User: How does a nanobody grip a surface that mixes hydrophobic side chains, charges of both signs and exposed loop backbone? The target is a LytTr DNA-binding region from Cyanophyceae.

Target sequence: MAHWIKINYERNEYLVDLDRLSAFACAPNGRITFWLPDSGTPIIINQQSNPDGYYKVLKYIQNLSDYSLTTSWFRIIYDRSEYIVNLNTVSSFCCSLGRLKFWLPDSSIPIILNKNSDPDNYQKLLDYIECQSGHTLSC

Starting nanobody: EVQLVESGGGVVQPGGSLRLSCVASRISSSSPLMAWYRQTPGNQRDWLATIAREGNGIYADSVKGRFTVSRDNAKNTVYLQMNSLRPEDTALYYCRDFFGTYWGQGTLVTVSS

Folding the sequences together gives this model.
Amino acid sequence: MAHWIKINYERNEYLVDLDRLSAFACAPNGRITFWLPDSGTPIIINQQSNPDGYYKVLKYIQNLSDYSLTTSWFRIIYDRSEYIVNLNTVSSFCCSLGRLKFWLPDSSIPIILNKNSDPDNYQKLLDYIECQSGHTLSC
Amino acid sequence: EVQLVESGGGVVQPGGSLRLSCVASRISSSSPLMAWYRQTPGNQRDWLATIAREGNGIYADSVKGRFTVSRDNAKNTVYLQMNSLRPEDTALYYCRDFFGTYWGQGTLVTVSS
């Protein structure tokens, strides 16, 4: 199913299906960024500038956590931000020397997991890849 | 998941104040958002306030001006300062990593004359 929301951002009215987004990023100051699927345009919101939009997005993310029936959403602290990534939107993974890398589809931001510094997320992502693709990366 | 322990609840008269504490066991110091909720019997949990790792507080309209959220990252602790308490503030209060799934036991606040 879809999850459409309407937000006003920079004097434009956006209608966005949150189920089709690739990722959300939450900065240490609480600012949320997501990227429109078709254009890669970043939408950057906080409580002060977009109170209704900010609340709707936070509620959506919270509901994803409460309904962990889908294993496609992946949480990681990377580069000081919390990323919540829809792995269903990621179509390639690169692995070398204990480094597992993928790119956010709409923004091309690289997420790099190092086996030594984040073994739990590294292993979770490898398990996801094997489950979804039927292939094992040797890294 | 991060375990969270709420404390500081109690019985207070209308107009009184309480400070709630929420202590995280392991991971909350890296979390960008922590949040406070409350729940009355038979109802869903209501969001009250959110605090960013850098200390920015965000409040529901129902508590804005009366409640203040703060955090001490060195102690892995988030606080909810509640002032000008009213009988409708009587509830079980919870804190949570906003992006997590863990709910603690909560701490009970009763506002009664």

Model: It has to cover the nonpolar patches while giving buried polar groups a partner. All structures and binding outcomes here are computed, not measured. Numbering runs sequentially along each chain, without an antibody scheme, and each candidate is built on and compared with the best design so far.

User: Binder S30, in CDR1, grazes target I77. Give me a call on S30D: keep, cut, or indifferent?

Model: Indifferent; predicted binding is about flat, so serine stays. Aspartate makes fuller contact with target I77, but a carboxylate probably gains little from a hydrocarbon neighbour.

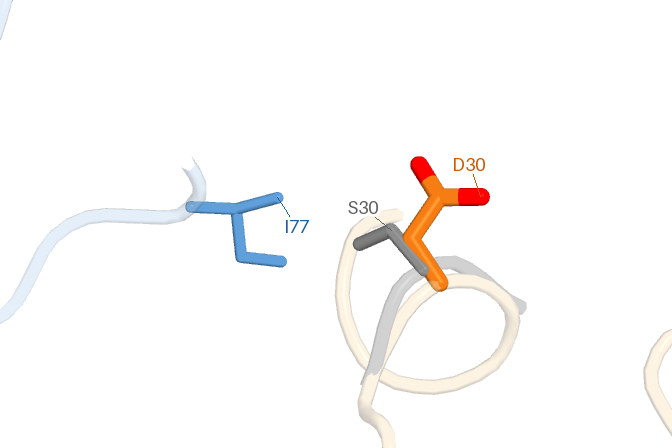
S30D beside target I77, with the old side chain gray, the new one orange and the target blue. Throughout, dashed lines are the polar contacts of just the one model drawn; only those that persist from model to model count as bonds in the text.

User: In CDR2, binder E54 lies against target P28 and N29, with a backbone hydrogen bond to P28. Binder I58 meets target Q47 and Y54. Is E54F with I58K expected to enhance or reduce affinity?

Model: It is expected to reduce it greatly. No reliable pose emerges. Placing a charge where isoleucine covers an aromatic ring may be costly, but either substitution could be responsible.

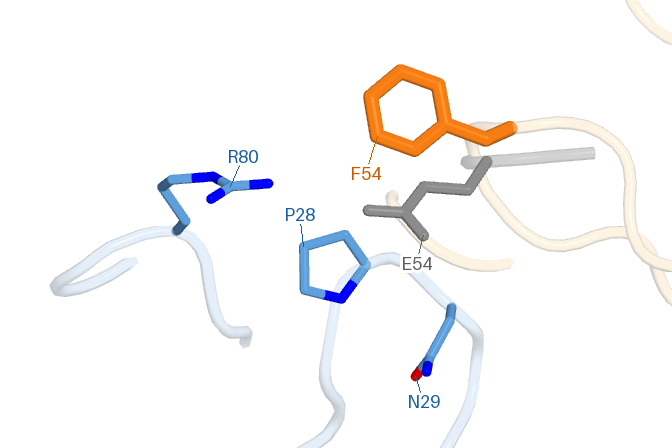
E54F overlaid on the earlier pose, near target P28, N29 and R80.

User: Binder F99, in CDR3, nestles among target C26, L58, I61, R75, E82 and I84, with a backbone hydrogen bond to S65. Does F99Q bring stronger predicted binding?

Model: No, predicted binding weakens, and the binder's placement becomes uncertain. A polar amide probably cannot replace a ring in this largely hydrophobic pocket.

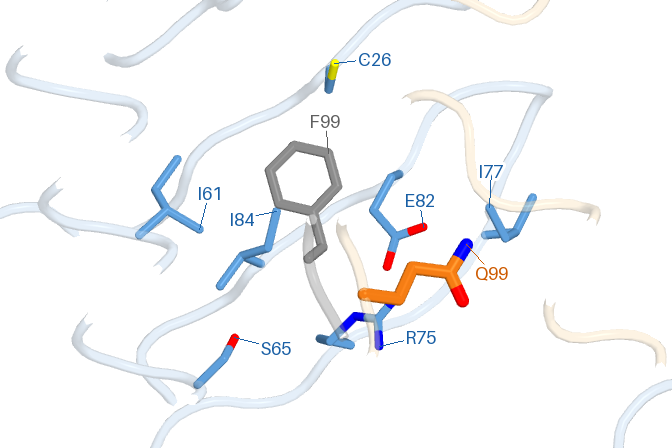
F99Q overlaid on the earlier pose, among target residues including C26, I61 and I84.

User: Binder F98 rests on target L58 and Q62. Is modelled binding enhanced by F98L?

Model: No, modelled binding is sharply diminished, with no dependable pose. Leucine is also hydrophobic, so this target helix seems to need phenylalanine's size or flat face.

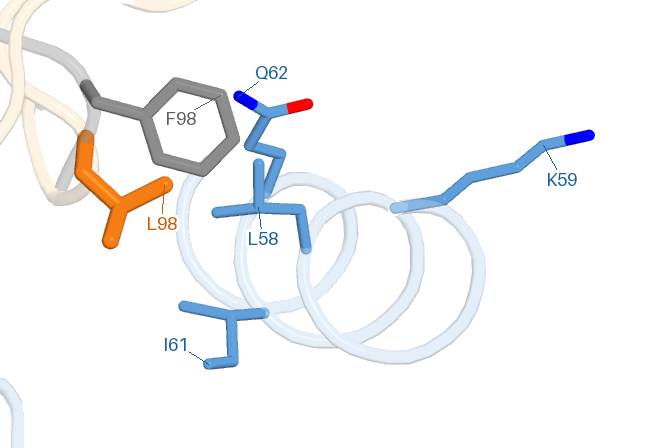
F98L with target L58, K59, I61 and Q62.

User: Binder R53 contacts target P28, bonds to it backbone to backbone, and sits near the like-charged target R80. Binder I58 touches target Q47 and Y54. What is your call on R53K with I58T?

Model: Cut; predicted binding worsens, and the contacts cannot be trusted. Lysine retains the positive charge while threonine gives up nonpolar surface, which may matter, though their effects are not separated.

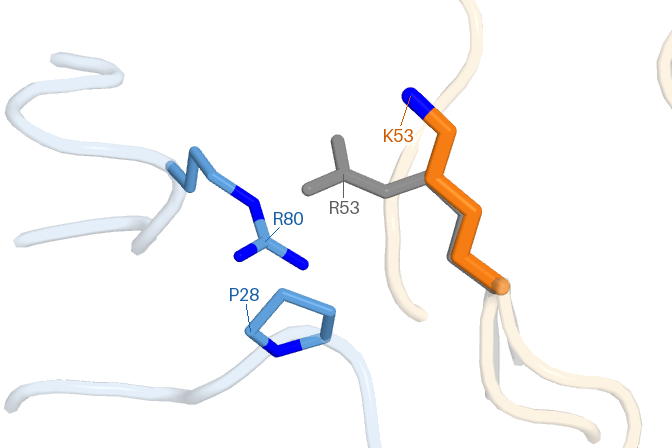
R53K overlaid on the earlier pose, beside target P28 and R80.

User: Binder R96 forms a salt bridge with target D66, and binder I58 still meets target Q47 and Y54. Is I58Y with R96H expected to be affinity-enhancing or affinity-reducing?

Model: Expected to be strongly reducing. The complex has no well-defined arrangement. Short, mostly neutral histidine probably forfeits the salt bridge, and tyrosine may crowd its neighbours.

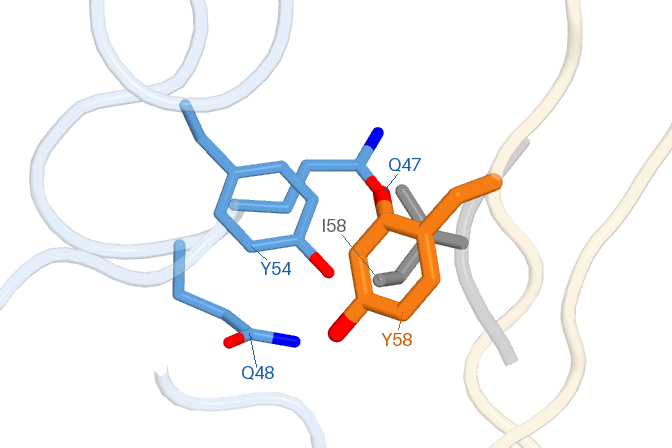
I58Y with target Q47, Q48 and Y54.

User: Binder S30 has only its glancing contact with target I77. Does S30R bring stronger predicted binding than the best design so far?

Model: Yes, stronger binding is predicted, and S30R is carried forward. Arginine lies against target I77, and binder R53 is no longer close to target R80. Aspartate also reaches I77 without benefit, so the gain may reflect arginine's longer hydrocarbon stem or the eased repulsion.

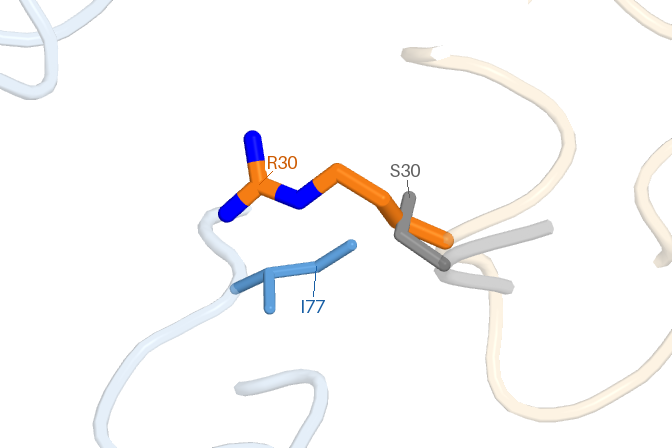
S30R beside target I77.

User: Binder L33 contacts target C26 and L58, while binder G100 skims target S65 and R75. Is predicted binding enhanced by L33Y with G100Y?

Model: No, it is predicted to fall steeply, and the candidate is dropped. There is no convincing pose. Either new ring might be hard to accommodate, and this pair cannot tell us which.

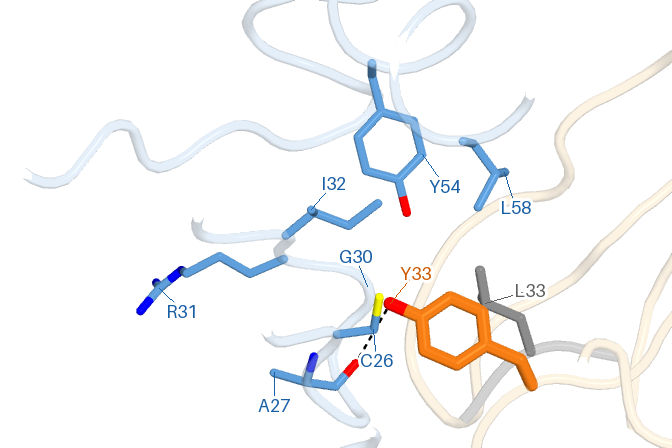
L33Y among target residues including C26, G30, I32 and L58.

User: Binder A52 touches target N29, and binder F99 fills the pocket around target C26, I61 and I84. A52M with F99R: keep, cut, or indifferent?

Model: Cut; computed binding is far worse, with no settled placement. As with glutamine, a polar replacement for F99 probably suits the pocket poorly, although methionine's bulk could contribute.

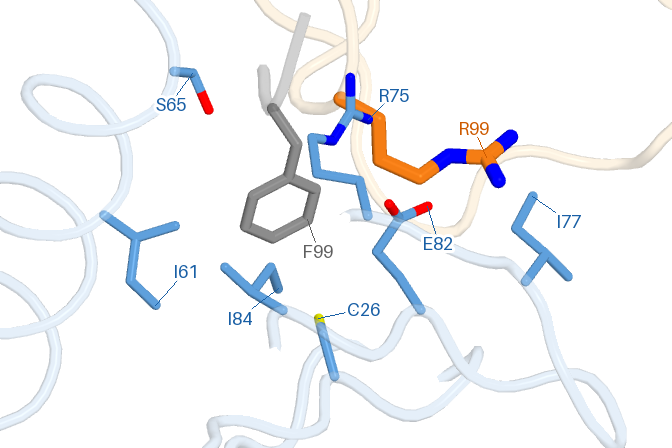
F99R overlaid on the earlier pose, among target residues including C26, I61, R75 and I84.

User: Binder L33 sits against target C26 and L58, and binder A52 against target N29. Is L33Y with A52P expected to raise or lower affinity?

Model: Expected to raise it greatly, making this the best design so far. Binder Y33 keeps leucine's contacts, adds target G30 and I32, and hydrogen-bonds to the backbone of target A27, G30 and R31. Binder P52 meets target G30, and binder I58 reaches target L58, although binder R53 is again near target R80.

Tyrosine plausibly supplies both a ring for the nonpolar patch and a hydroxyl for the backbone. Its earlier poor showing may reflect the presence of G100Y or the absence of proline.

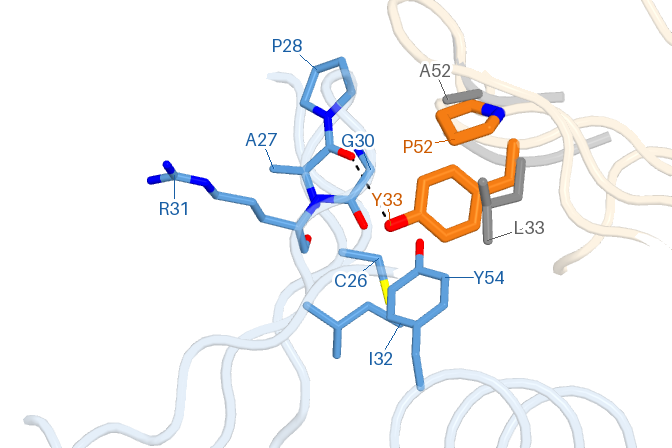
L33Y and A52P with target residues including C26, A27, G30, R31 and I32.

User: Binder G55 brushes target P28 and N29, and binder I58 now touches target Q47, Y54 and L58. Does G55A with I58V strengthen modelled binding?

Model: Yes, modelled binding is stronger, and both substitutions are kept. Valine has the same partners, alanine adds a faint contact with target G30, and binder R53 is no longer near target R80. These contacts explain little; reduced repulsion or a stiffer CDR2 might help.

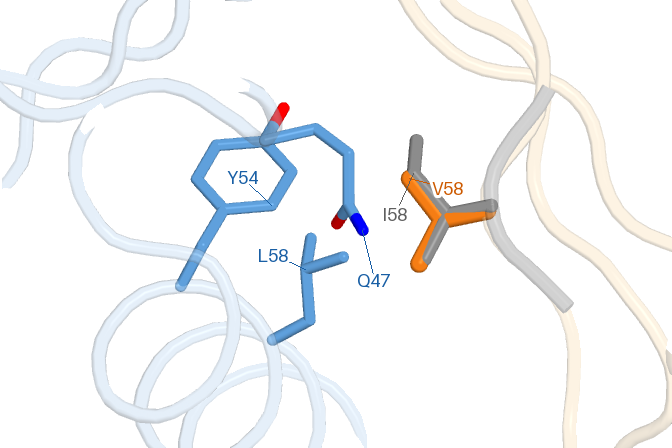
I58V with target Q47, Y54 and L58.

User: Binder Y59 only just reaches target Y55, as binder G100 does target S65. Is computed binding enhanced by Y59I with G100Y?

Model: No, computed binding is diminished. Binder I59 remains peripheral, while Y100 leans on target R75 and hydrogen-bonds to the backbone of target R75 and I76. Binder Y37 and T50 gain hydrogen bonds to target Q62. However, binder Y33, though gaining target A27, loses its packing against G30 and I32 and its bond to R31. That disturbance may outweigh the additions.

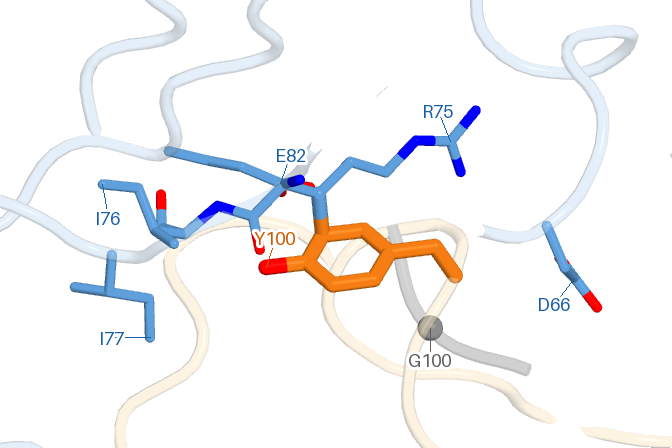
G100Y with target D66, R75, I76, I77 and E82.

User: Binder P52 rests on target G30. Binder E54 holds target P28 through contact and a backbone hydrogen bond, and now forms a salt bridge with target R80. What is the call on P52L with E54D?

Model: Cut; predicted binding worsens severely, leaving no credible pose. Leucine may crowd the target loop, and the shorter aspartate may fall short of target R80.

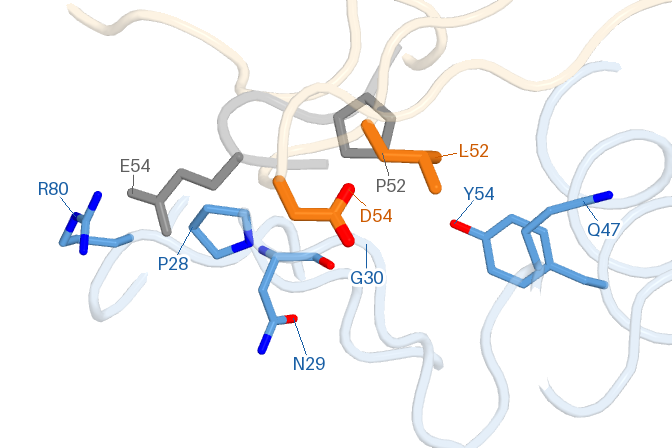
P52L and E54D overlaid on the earlier pose, near target P28, N29, G30 and R80.

User: Take binder P52 alone, with its contact to target G30. Is P52A expected to enhance or reduce affinity?

Model: Expected to reduce it. Alanine only skims target A27 through G30, and binder R53 loses its packing against target P28. This isolates a contribution from proline, probably through fit or by shaping CDR2.

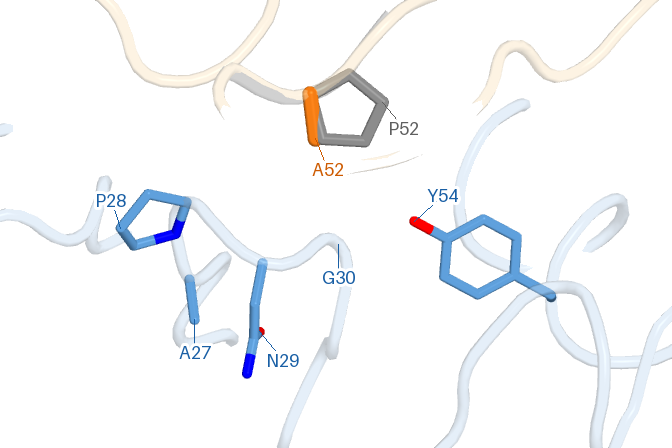
P52A with target A27, P28, N29, G30 and Y54.

User: Binder P52 meets target G30, and binder G100 grazes target S65. Does P52A with G100Y give stronger predicted binding than the best design so far?

Model: No, predicted binding weakens greatly. Alanine again makes only light contact, Y100 finds no lasting partner, and binder Y33 loses its hold on target G30, R31 and I32. The drop exceeds that of P52A alone, suggesting that G100Y carries its own cost, perhaps by shifting the binder.

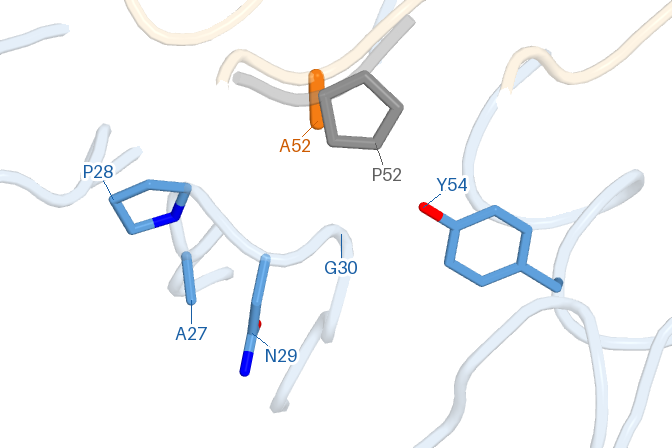
P52A beside target A27, P28, N29, G30 and Y54.

User: Binder Y33 contacts target C26, G30, I32 and L58 and bonds to the backbone of A27 and R31. Binder R53 touches and bonds to target P28. Is predicted binding enhanced by Y33M with R53Y?

Model: No, predicted binding is greatly diminished. Binder Y53 preserves the interactions with target P28, but M33 retains only target C26 and L58, and binder P32 and V58 also lose contacts. Losing the ring and hydroxyl at position 33 is the likelier cause, though R53Y is not tested alone.

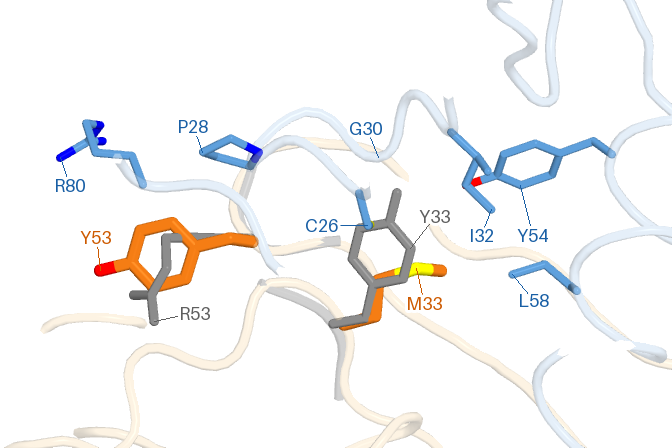
Y33M and R53Y with target residues including C26, P28, G30, I32 and L58.

User: Which design is best overall?

Model: The one carrying S30R, L33Y, A52P, G55A and I58V. It is predicted to bind far better than the start, with a confidently modelled interface.

Its sequence: EVQLVESGGGVVQPGGSLRLSCVASRISSRSPYMAWYRQTPGNQRDWLATIPREANGVYADSVKGRFTVSRDNAKNTVYLQMNSLRPEDTALYYCRDFFGTYWGQGTLVTVSS

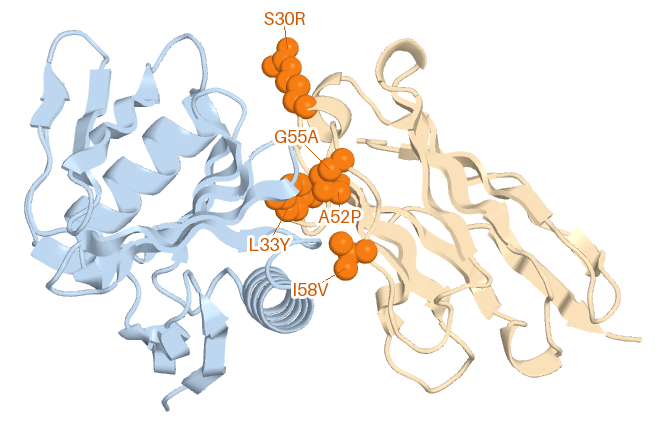
The final complex, with the target pale blue, the binder pale orange and side chains that differ from the start as orange spheres.

User: What does this target want from a binder?

Model: The predictions favor an aromatic core: binder F98 against the target helix, F99 in the pocket around target C26, I61 and I84, and Y33 combining nonpolar contact with hydrogen bonds to the target backbone. In CDR2 they favor proline at 52, with the backbone of R53 and E54 bonded to target P28, and the compact A55 and V58 as a pair. Arginine is preferred at binder position 30. Salt bridges from binder E54 to target R80 and binder R96 to target D66 look worth preserving, though neither is tested alone.

The predictions disfavor polar replacements for binder F99, leucine at 98 and tyrosine at 100. Candidates with large side chains at 52, or polar or bulky ones at 58, also fare poorly, always alongside another substitution. New contacts at the edge appear to be a poor trade when they loosen binder Y33.